Student: The target is a PepSY domain-containing protein from Alphaproteobacteria.
Target sequence: MKRVVLTGVMGVALLSAACEGAVETETPVAQSSDVVEEVTVDDLAEKMVSAVEITDLAAADIPVDIVNLVTIASPGLQIGEAQKKVRDGRTYFDVEGETAEGEEIEFDVLMTENGPEIVEIQRDLAWSEVPEIASQAALEVGDVNPVRVIESKQPDGSIIYELFAEGQPGDPAMEVRVVDGVAEVLAERWPH
Starting minibinder: NNLASLSRSEYKDYRMIEDNRERLSRELAGLRAERVAIGGSDPERAREVDFYIRVYIKVLRALQ

Predicted structure:
Amino acid sequence: MKRVVLTGVMGVALLSAACEGAVETETPVAQSSDVVEEVTVDDLAEKMVSAVEITDLAAADIPVDIVNLVTIASPGLQIGEAQKKVRDGRTYFDVEGETAEGEEIEFDVLMTENGPEIVEIQRDLAWSEVPEIASQAALEVGDVNPVRVIESKQPDGSIIYELFAEGQPGDPAMEVRVVDGVAEVLAERWPH
Amino acid sequence: NNLASLSRSEYKDYRMIEDNRERLSRELAGLRAERVAIGGSDPERAREVDFYIRVYIKVLRALQ
């Protein structure tokens, strides 16, 4: 199944010919500060909207190099399915499976010029399974009792714990980053 | 509960869409406030702000 999700593109709208403040950074249609480029509302709005193409893949349709990559990372993984996502000229594969121990897990894979790379590993946790340094850091900031926790392992070795409140399934109430045994509650949302 | 309706892959897509809509909505609110403050005092700036207001409205409708 293939579906398209529209997103806003980073704010190049301020580079229009009508704004002198856009001098230093130009749209792909680059202009000098004193040249008024005639841009319609429709032209600029179109550039500010992008599409994410999402294709659901059965396990058998996942590229073999991606299967090999995630299986090396998690020996005994039972791959269930994937989603192929094309966003801003980049291709990702979000591979869902079950570890040898029976835990559900997701591998987010980016296709690079050097082949596929794992850029995030995610699993659900119970709140009680979050390491105490992370849960205590969260409790020092606010009164949290999350109904869902997602653990997100990063390529740099850090771990992000995403804490979801009831009624907000797409928007974590708090994110805690753990690096080398040190926990920090993030003031800004972690980029994915 | 309702939280289980989003997969680990899906929640990030919805979060990104909602973050972008929230940012664009805040920027639109700022443009509307600036437009009110201008009133009739700076017609050229008013036209520029009105242009961006129309752009932001169109983008936000496309993201619904």
Every structure and every binding effect discussed here is computed, and none has been measured. The first mutant is L3G/S9R, with both edits on the binder's first helix. Leucine loses its whole side chain, and a small serine becomes a long, positively charged arginine. How does it compare with the starting design?

Tutor: It ranks worse, so the starting design stays the working design. There, L3 rests against the target's V147, R148 and P169, while S9 hydrogen-bonds to the target's Q83, K85 and D94. The mutant's predicted pose is too uncertain to show what replaces those contacts. With two edits made together, the loss can't be assigned to either.

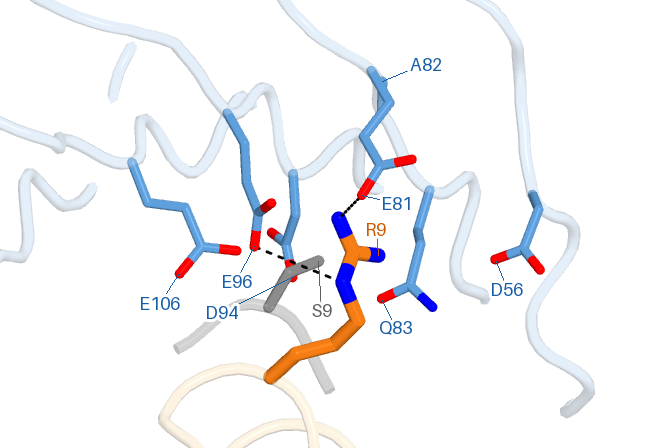
Close-up of S9R, with the old side chain gray, the new one orange and the target's residues, including Q83, D94 and E96, in blue. Only one of the repeated predictions is pictured each time, with dashes for its possible hydrogen bonds; only those that persist from model to model count as bonds in the text.

Student: Next is D13T/F51R. D13 is on helix 1 and F51 on helix 2. One edit removes a negative charge, and the other turns an aromatic ring into a positive charge. What is the prediction?

Tutor: Strongly damaging: the mutant scores far below the working design, and neither edit is kept. D13 had a salt bridge with the target's K85, and F51 lay against the target's T40 and V41. No reliable pose emerges for the mutant, so its new contacts can't be read. A charged side chain is probably a poor replacement for a greasy ring beside V41, but the pair doesn't show how much each edit costs.

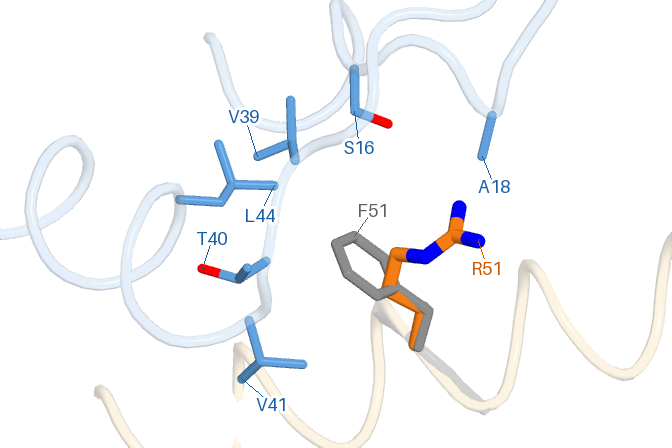
Close-up of F51R, with the mutant laid onto the earlier design's pose, near the target's T40, V41 and L44.

Student: What about L6A/N20Y? Both positions are on helix 1. A bulky leucine shrinks to alanine, and a small polar asparagine becomes tyrosine.

Tutor: This one is predicted to be advantageous, and both edits are carried into the working design. A6 keeps the backbone hydrogen bond to the target's R148 but loses leucine's packing on P169. N20 had only been near the target's T7 and G8, whereas Y20 hydrogen-bonds to the backbone of M48 and packs against V52. Tyrosine offers both a ring and a polar group, which may suit this spot. The pose also shifts, and R8 loses a salt bridge with the target's E96, so the gain belongs to the pair.

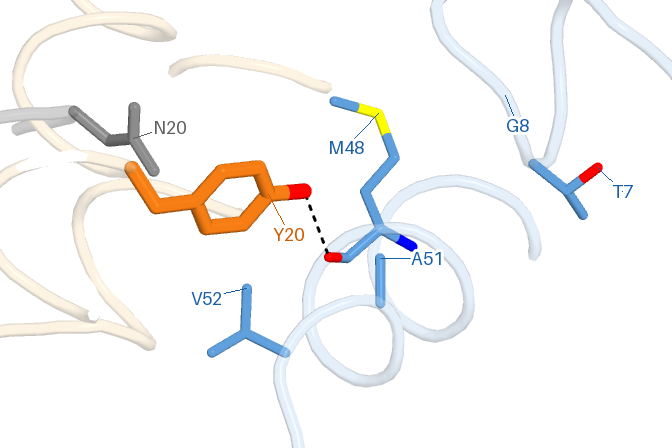
Close-up of N20Y near the target's M48, A51 and V52.

Student: With those in place, take A4L/Y14L. Helix 1 gets a larger greasy side chain at 4 and trades an aromatic one for leucine at 14.

Tutor: The mutant is tolerated, scoring about level with the working design, which stays unchanged. L4 now packs on the target's E104, where A4 had merely been near R148 and P169. L14 still packs on G170, as Y14 did. The pose moves, and the backbone hydrogen bond to R148 passes from A6 to S7. Gains and losses may roughly cancel.

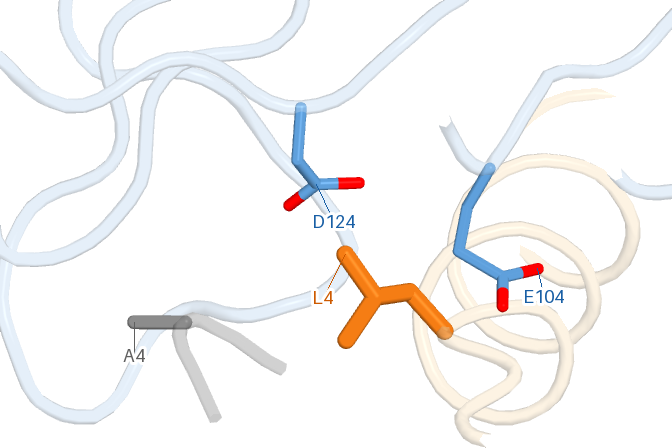
Close-up of A4L, with the old binder laid onto the new pose, near the target's E104 and D124.

Student: Now L3G alone, on the current working design. Does removing that side chain matter?

Tutor: Hardly, by this prediction: the mutant ranks about the same, and L3 stays. L3 has a backbone hydrogen bond to the target's R148 and packs on P169, while G3 makes no steady contact. A6 also loses its backbone hydrogen bond to R148, and S9 its hydrogen bond to Q83. Despite those losses the score holds, so this end of the helix seems to contribute little. That doesn't settle the L3G/S9R result, because the background has changed.

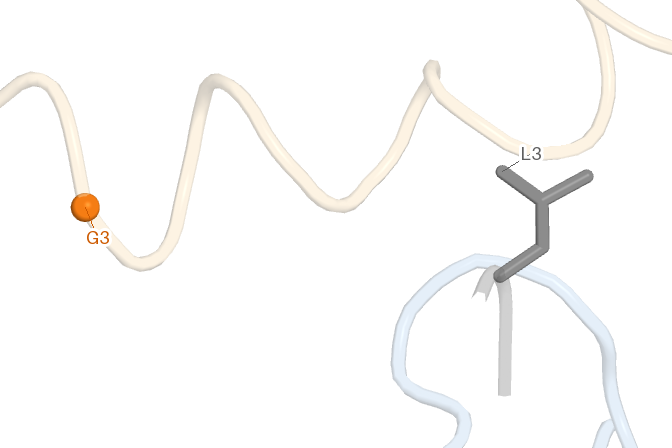
Close-up of L3G, with the old binder laid onto the new pose and no target residue close enough to be drawn.

Student: Next, E22V/R45Y. Each edit removes a charge, one on helix 1 and the other on helix 2.

Tutor: The predicted effect is close to neutral, so neither edit is adopted. E22 was only near the target's R189, and R45 only near L14. Neither replacement makes a steady contact. Positions with so little to lose can plausibly change without much effect.

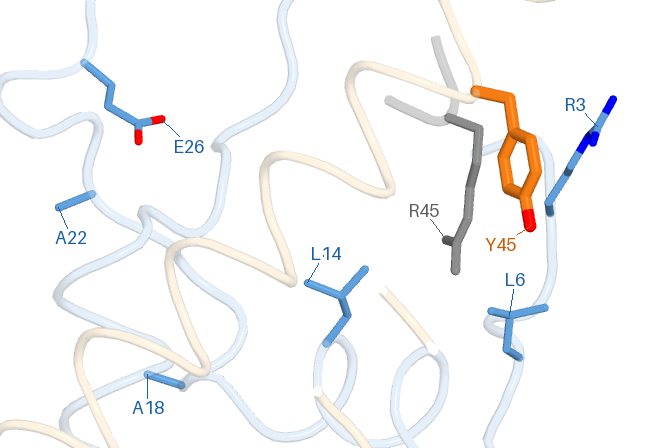
Close-up of R45Y near the target's L6, L14 and A18.

Student: F51V/V55N returns to helix 2. Valine is still greasy but smaller than phenylalanine, while asparagine is polar where valine was not. Where does it land?

Tutor: Far below the working design, which is kept. F51 had packed on the target's V39, T40 and V41, and V55 on V41, L44 and A45. The mutant has no dependable pose. The likely problem is that this greasy patch loses bulk at 51 and gains polarity at 55, though the pair can't say which matters more.

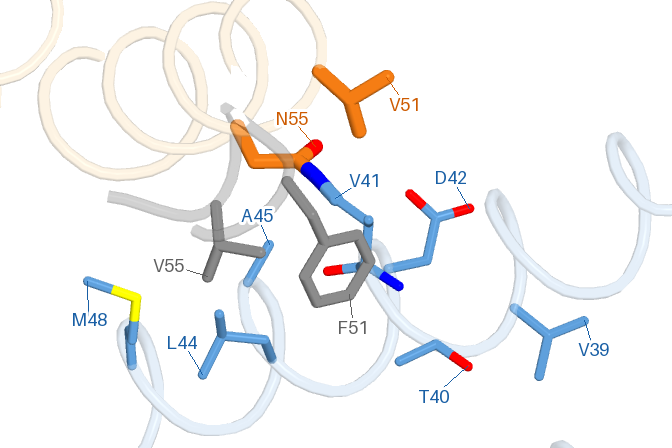
Close-up of F51V and V55N near the target's V41, L44 and A45.

Student: What happens with D13N/E34M? Asparagine is about the size of aspartate but uncharged, and position 34 is at the far end of helix 1.

Tutor: The mutant ranks better, and both edits join the working design. D13 had packed on the target's I54, hydrogen-bonded to Q83 and formed a salt bridge with K85. N13 still packs on I54 and hydrogen-bonds to both Q83 and K85, so a neutral polar group can apparently serve here. M34 has no steady contact, just as E34 had almost none. R8 gains a salt bridge with the target's E106, but the contacts don't show which edit brings the benefit.

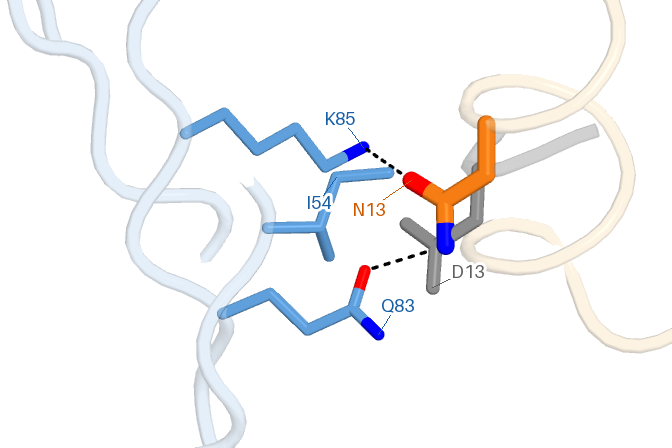
Close-up of D13N near the target's I54, Q83 and K85.

Student: Then L3N/S9H, which puts a polar side chain at 3 and a ring at 9.

Tutor: It scores about level, so L3 and S9 remain. N3 only comes near the target's R148, E166 and G167, much as L3 only came near V147. At 9 the change is larger: serine's hydrogen bond to E96 gives way to a histidine that packs on E81, A82, Q83 and D94 and hydrogen-bonds to E106. The contacts don't explain why that fuller set brings no predicted gain.

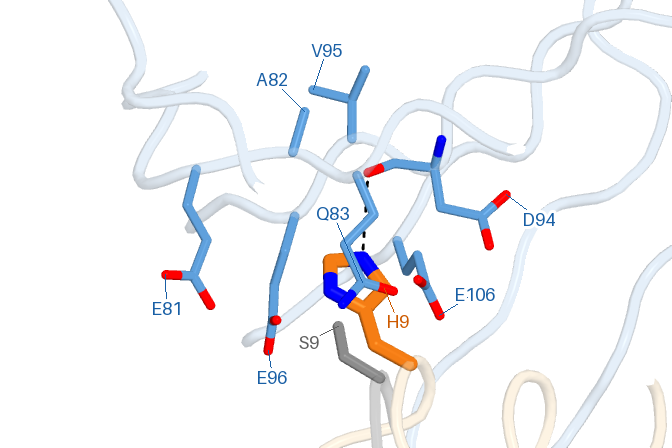
Close-up of S9H near the target's E81, Q83, D94 and E106.

Student: Let me try N13Q/K58R. Both are conservative: glutamine is a longer asparagine, and arginine keeps lysine's positive charge.

Tutor: Even so, the predicted effect is negative, and the working design keeps N13 and K58. Q13 still packs on the target's I54 but loses the hydrogen bonds to Q83 and K85. R58 keeps the salt bridge with D42 and the packing on A45. The longer side chain at 13 may fit less well, but S9 also loses its hydrogen bond to E96, and the two edits were not separated.

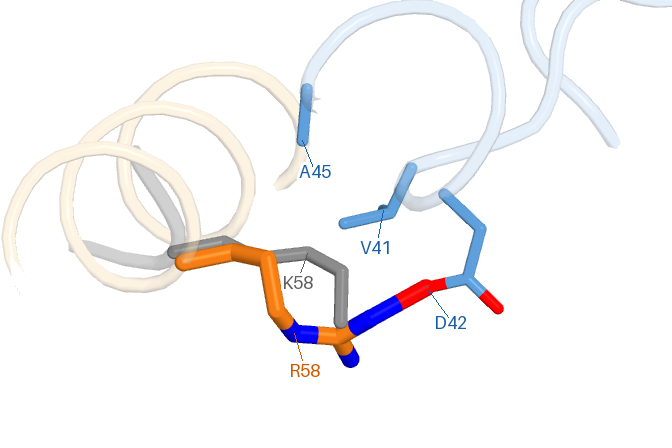
Close-up of K58R near the target's V41, D42 and A45.

Student: K12A/D19F is next, again on helix 1. Alanine removes a positive charge, and phenylalanine replaces a negative one.

Tutor: That is predicted to be damaging, so K12 and D19 stay. K12 forms salt bridges with the target's D94, D108 and E120 and packs on Q122, whereas A12 is merely near K85. D19 had only been close to R189, and F19 finds no steady contact. Losing a positive charge among acidic residues is a likely cause, though D19F can't be excluded.

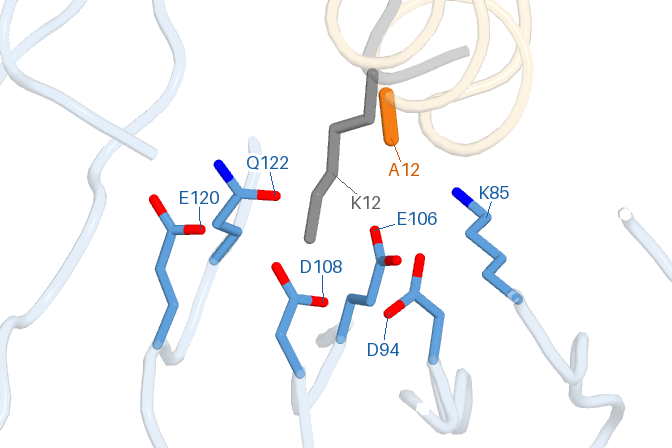
Close-up of K12A near the target's D94, D108, E120 and Q122.

Student: Suppose the charge at 12 is reversed instead, with the tyrosine at 20 enlarged: K12D/Y20W.

Tutor: This mutant also ranks worse, and neither edit is kept. D12 sits near the target's D94 and E106, so like charges now face each other, which probably hurts. W20 still packs on V52 and reaches L6, but it loses Y20's hydrogen bond to the backbone of M48. R8 also loses its salt bridge with E106. Each edit has a plausible cost, and the pair can't divide them.

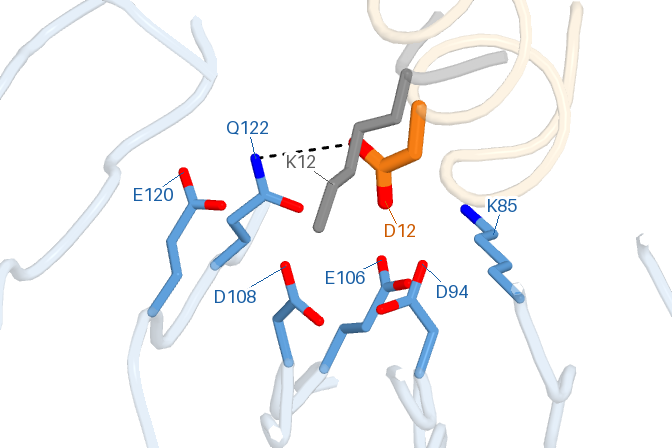
Close-up of K12D near the target's D94, E106, D108 and E120.

Student: R23Y/Y56V swaps a charge for a ring on helix 1 and a ring for a small greasy side chain on helix 2. What is the verdict?

Tutor: Tolerated, with no clear gain or loss, so the working design is unchanged. R23 gives up a salt bridge with the target's D88, and Y23 only comes near G11. Y56 had packed on M48, while V56 is barely within reach of it. Neither lost contact seems essential to the predicted score.

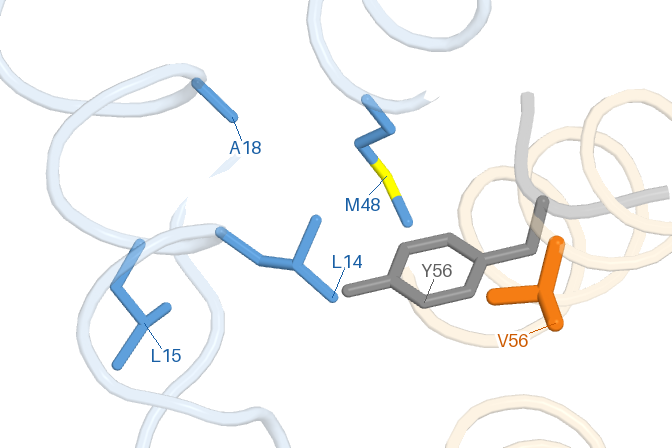
Close-up of Y56V near the target's L14, L15, A18 and M48.

Student: And R23Y by itself?

Tutor: Again about the same, and R23 stays. The salt bridge with D88 disappears, Y23 is only near the target's V12, and Y11 loses its packing on E162 and P172. This single edit supports the idea that the charge at 23 is dispensable in the prediction.

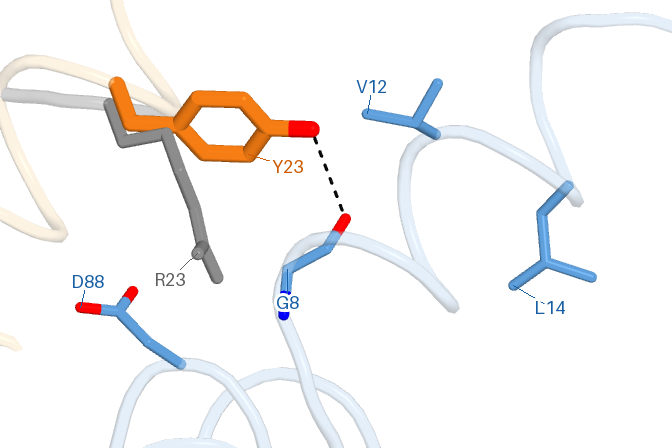
Close-up of R23Y near the target's G8, V12, L14 and D88.

Student: R23K/V59W keeps the positive charge at 23 and puts the largest side chain of all at 59 on helix 2. How does that rank?

Tutor: Far worse, and both edits are dropped. R23 had its salt bridge with D88, and V59 packed on the target's A45, M48 and V49. The mutant's pose can't be trusted. Since position 23 accepts even tyrosine, tryptophan's bulk at 59 is the likelier problem, but V59W was not tried alone.

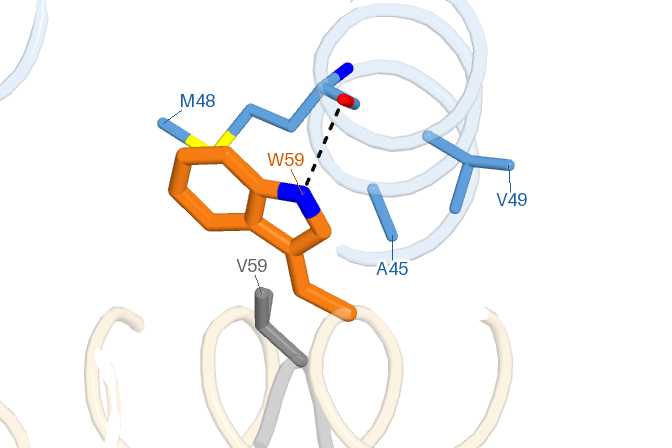
Close-up of V59W near the target's A45, M48 and V49.

Student: Consider S9R alone, now on the current working design.

Tutor: The predicted effect is positive, and R9 is carried forward. Serine had a hydrogen bond to the target's E96. Arginine forms salt bridges with E81 and E96 and packs on E81 and Q83. A long, positive side chain plausibly suits this acidic surface. The same edit was part of a worse-ranking pair on the starting design, so its effect may depend on its surroundings. The pose shifts too, and R15 gains a hydrogen bond to the backbone of G170.

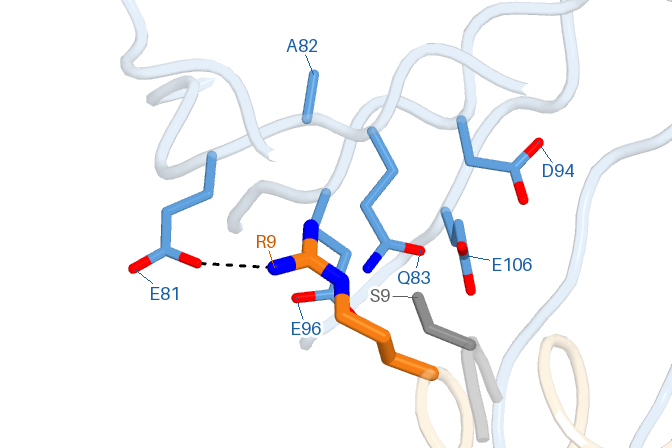
Close-up of S9R near the target's E81, Q83, D94 and E96.

Student: What about R15Q/M16V? One edit removes a charge, and the other shortens a greasy side chain.

Tutor: It scores below the working design, so R15 and M16 are retained. R15 hydrogen-bonds to the backbone of the target's G170, forms a salt bridge with D171 and packs on R189. Q15 contacts only R189. M16 packs on I54, K85 and R87, but V16 keeps only R87. Both replacements reach fewer target residues, which may explain the drop, though their shares are unknown.

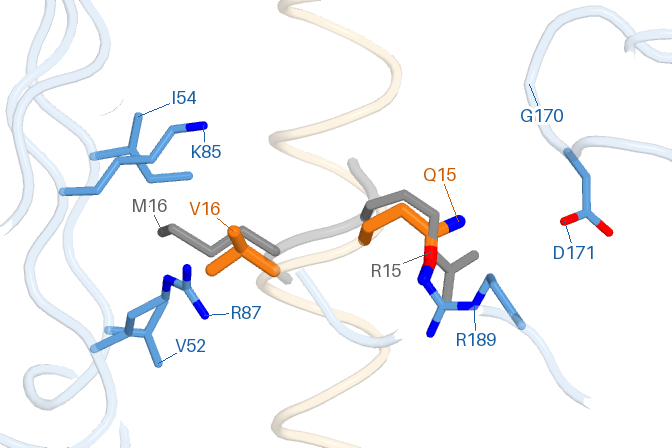
Close-up of R15Q and M16V near the target's I54, K85, R87, G170 and D171.

Student: Now E48I/K58V, two edits on helix 2 that each replace a charge with a greasy side chain.

Tutor: The mutant ranks better, and both edits enter the working design. E48 had no steady contact, and I48 only comes near the target's V9. K58 packed on D42 and A45 and formed a salt bridge with D42, while V58 keeps just the packing on A45. Greasy side chains may simply suit this side of the binder better, but the credit stays with the pair.

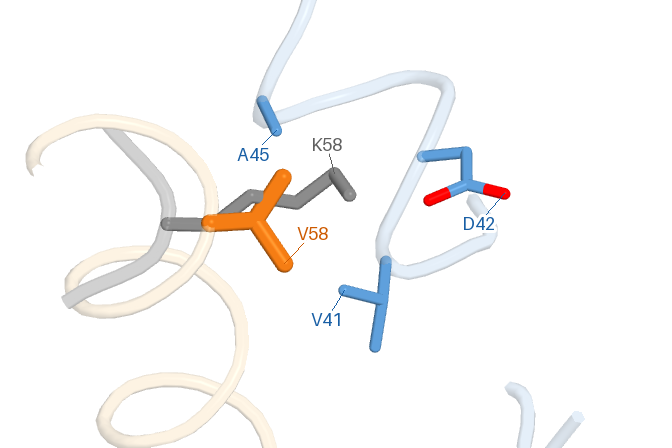
Close-up of K58V near the target's V41, D42 and A45.

Student: Which design is the overall best, then?

Tutor: The current working design, which carries L6A, S9R, D13N, N20Y, E34M, E48I and K58V. It ranks far better than the starting design, and its interface is predicted with confidence.
Best design: NNLASASRREYKNYRMIEDYRERLSRELAGLRAMRVAIGGSDPERARIVDFYIRVYIVVLRALQ

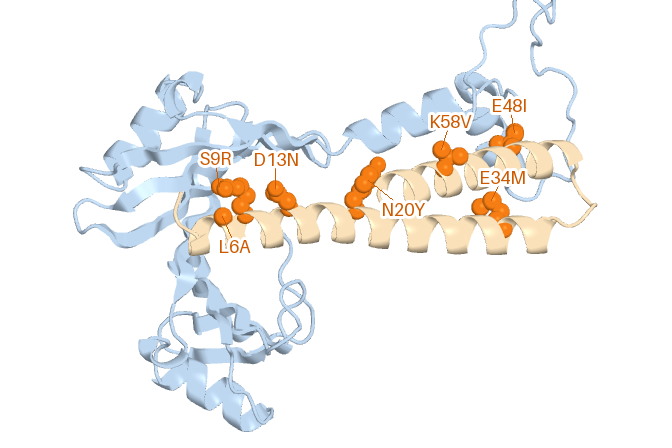
The whole final complex, with the target pale blue, the binder pale orange and the side chains that differ from the start shown as orange spheres.

Student: So what does this target want from a binder?

Tutor: The predictions favor two kinds of surface. On helix 2, F51, V55 and V59 form a greasy face against the target's V41, L44, A45, M48 and V49. Arginine at 51, the F51V/V55N pair and tryptophan at 59 all appeared in mutants that scored far below, so avoid charge, polarity or excess bulk there. Valine at 58 fits the same pattern, though it arrived together with E48I.

Helix 1 wants positive charge facing the target's acidic strands. R8 and K12 form salt bridges there, and R9 adds more. Both mutants that removed the charge at 12 ranked worse, each with a second edit. At 9, arginine helped on its own in the later background, while histidine was tolerated in a pair.

At 13, favor asparagine, which reaches Q83 and K85. Threonine and glutamine came in worse-ranking pairs. At 20, favor tyrosine, which packs on V52 and hydrogen-bonds to the backbone of M48. Keeping R15 and M16 also looks prudent.

Positions 3 and 23 are more forgiving: L3G and R23Y each left the score about level when tried alone. A visible contact, even a salt bridge, is not always one the prediction depends on.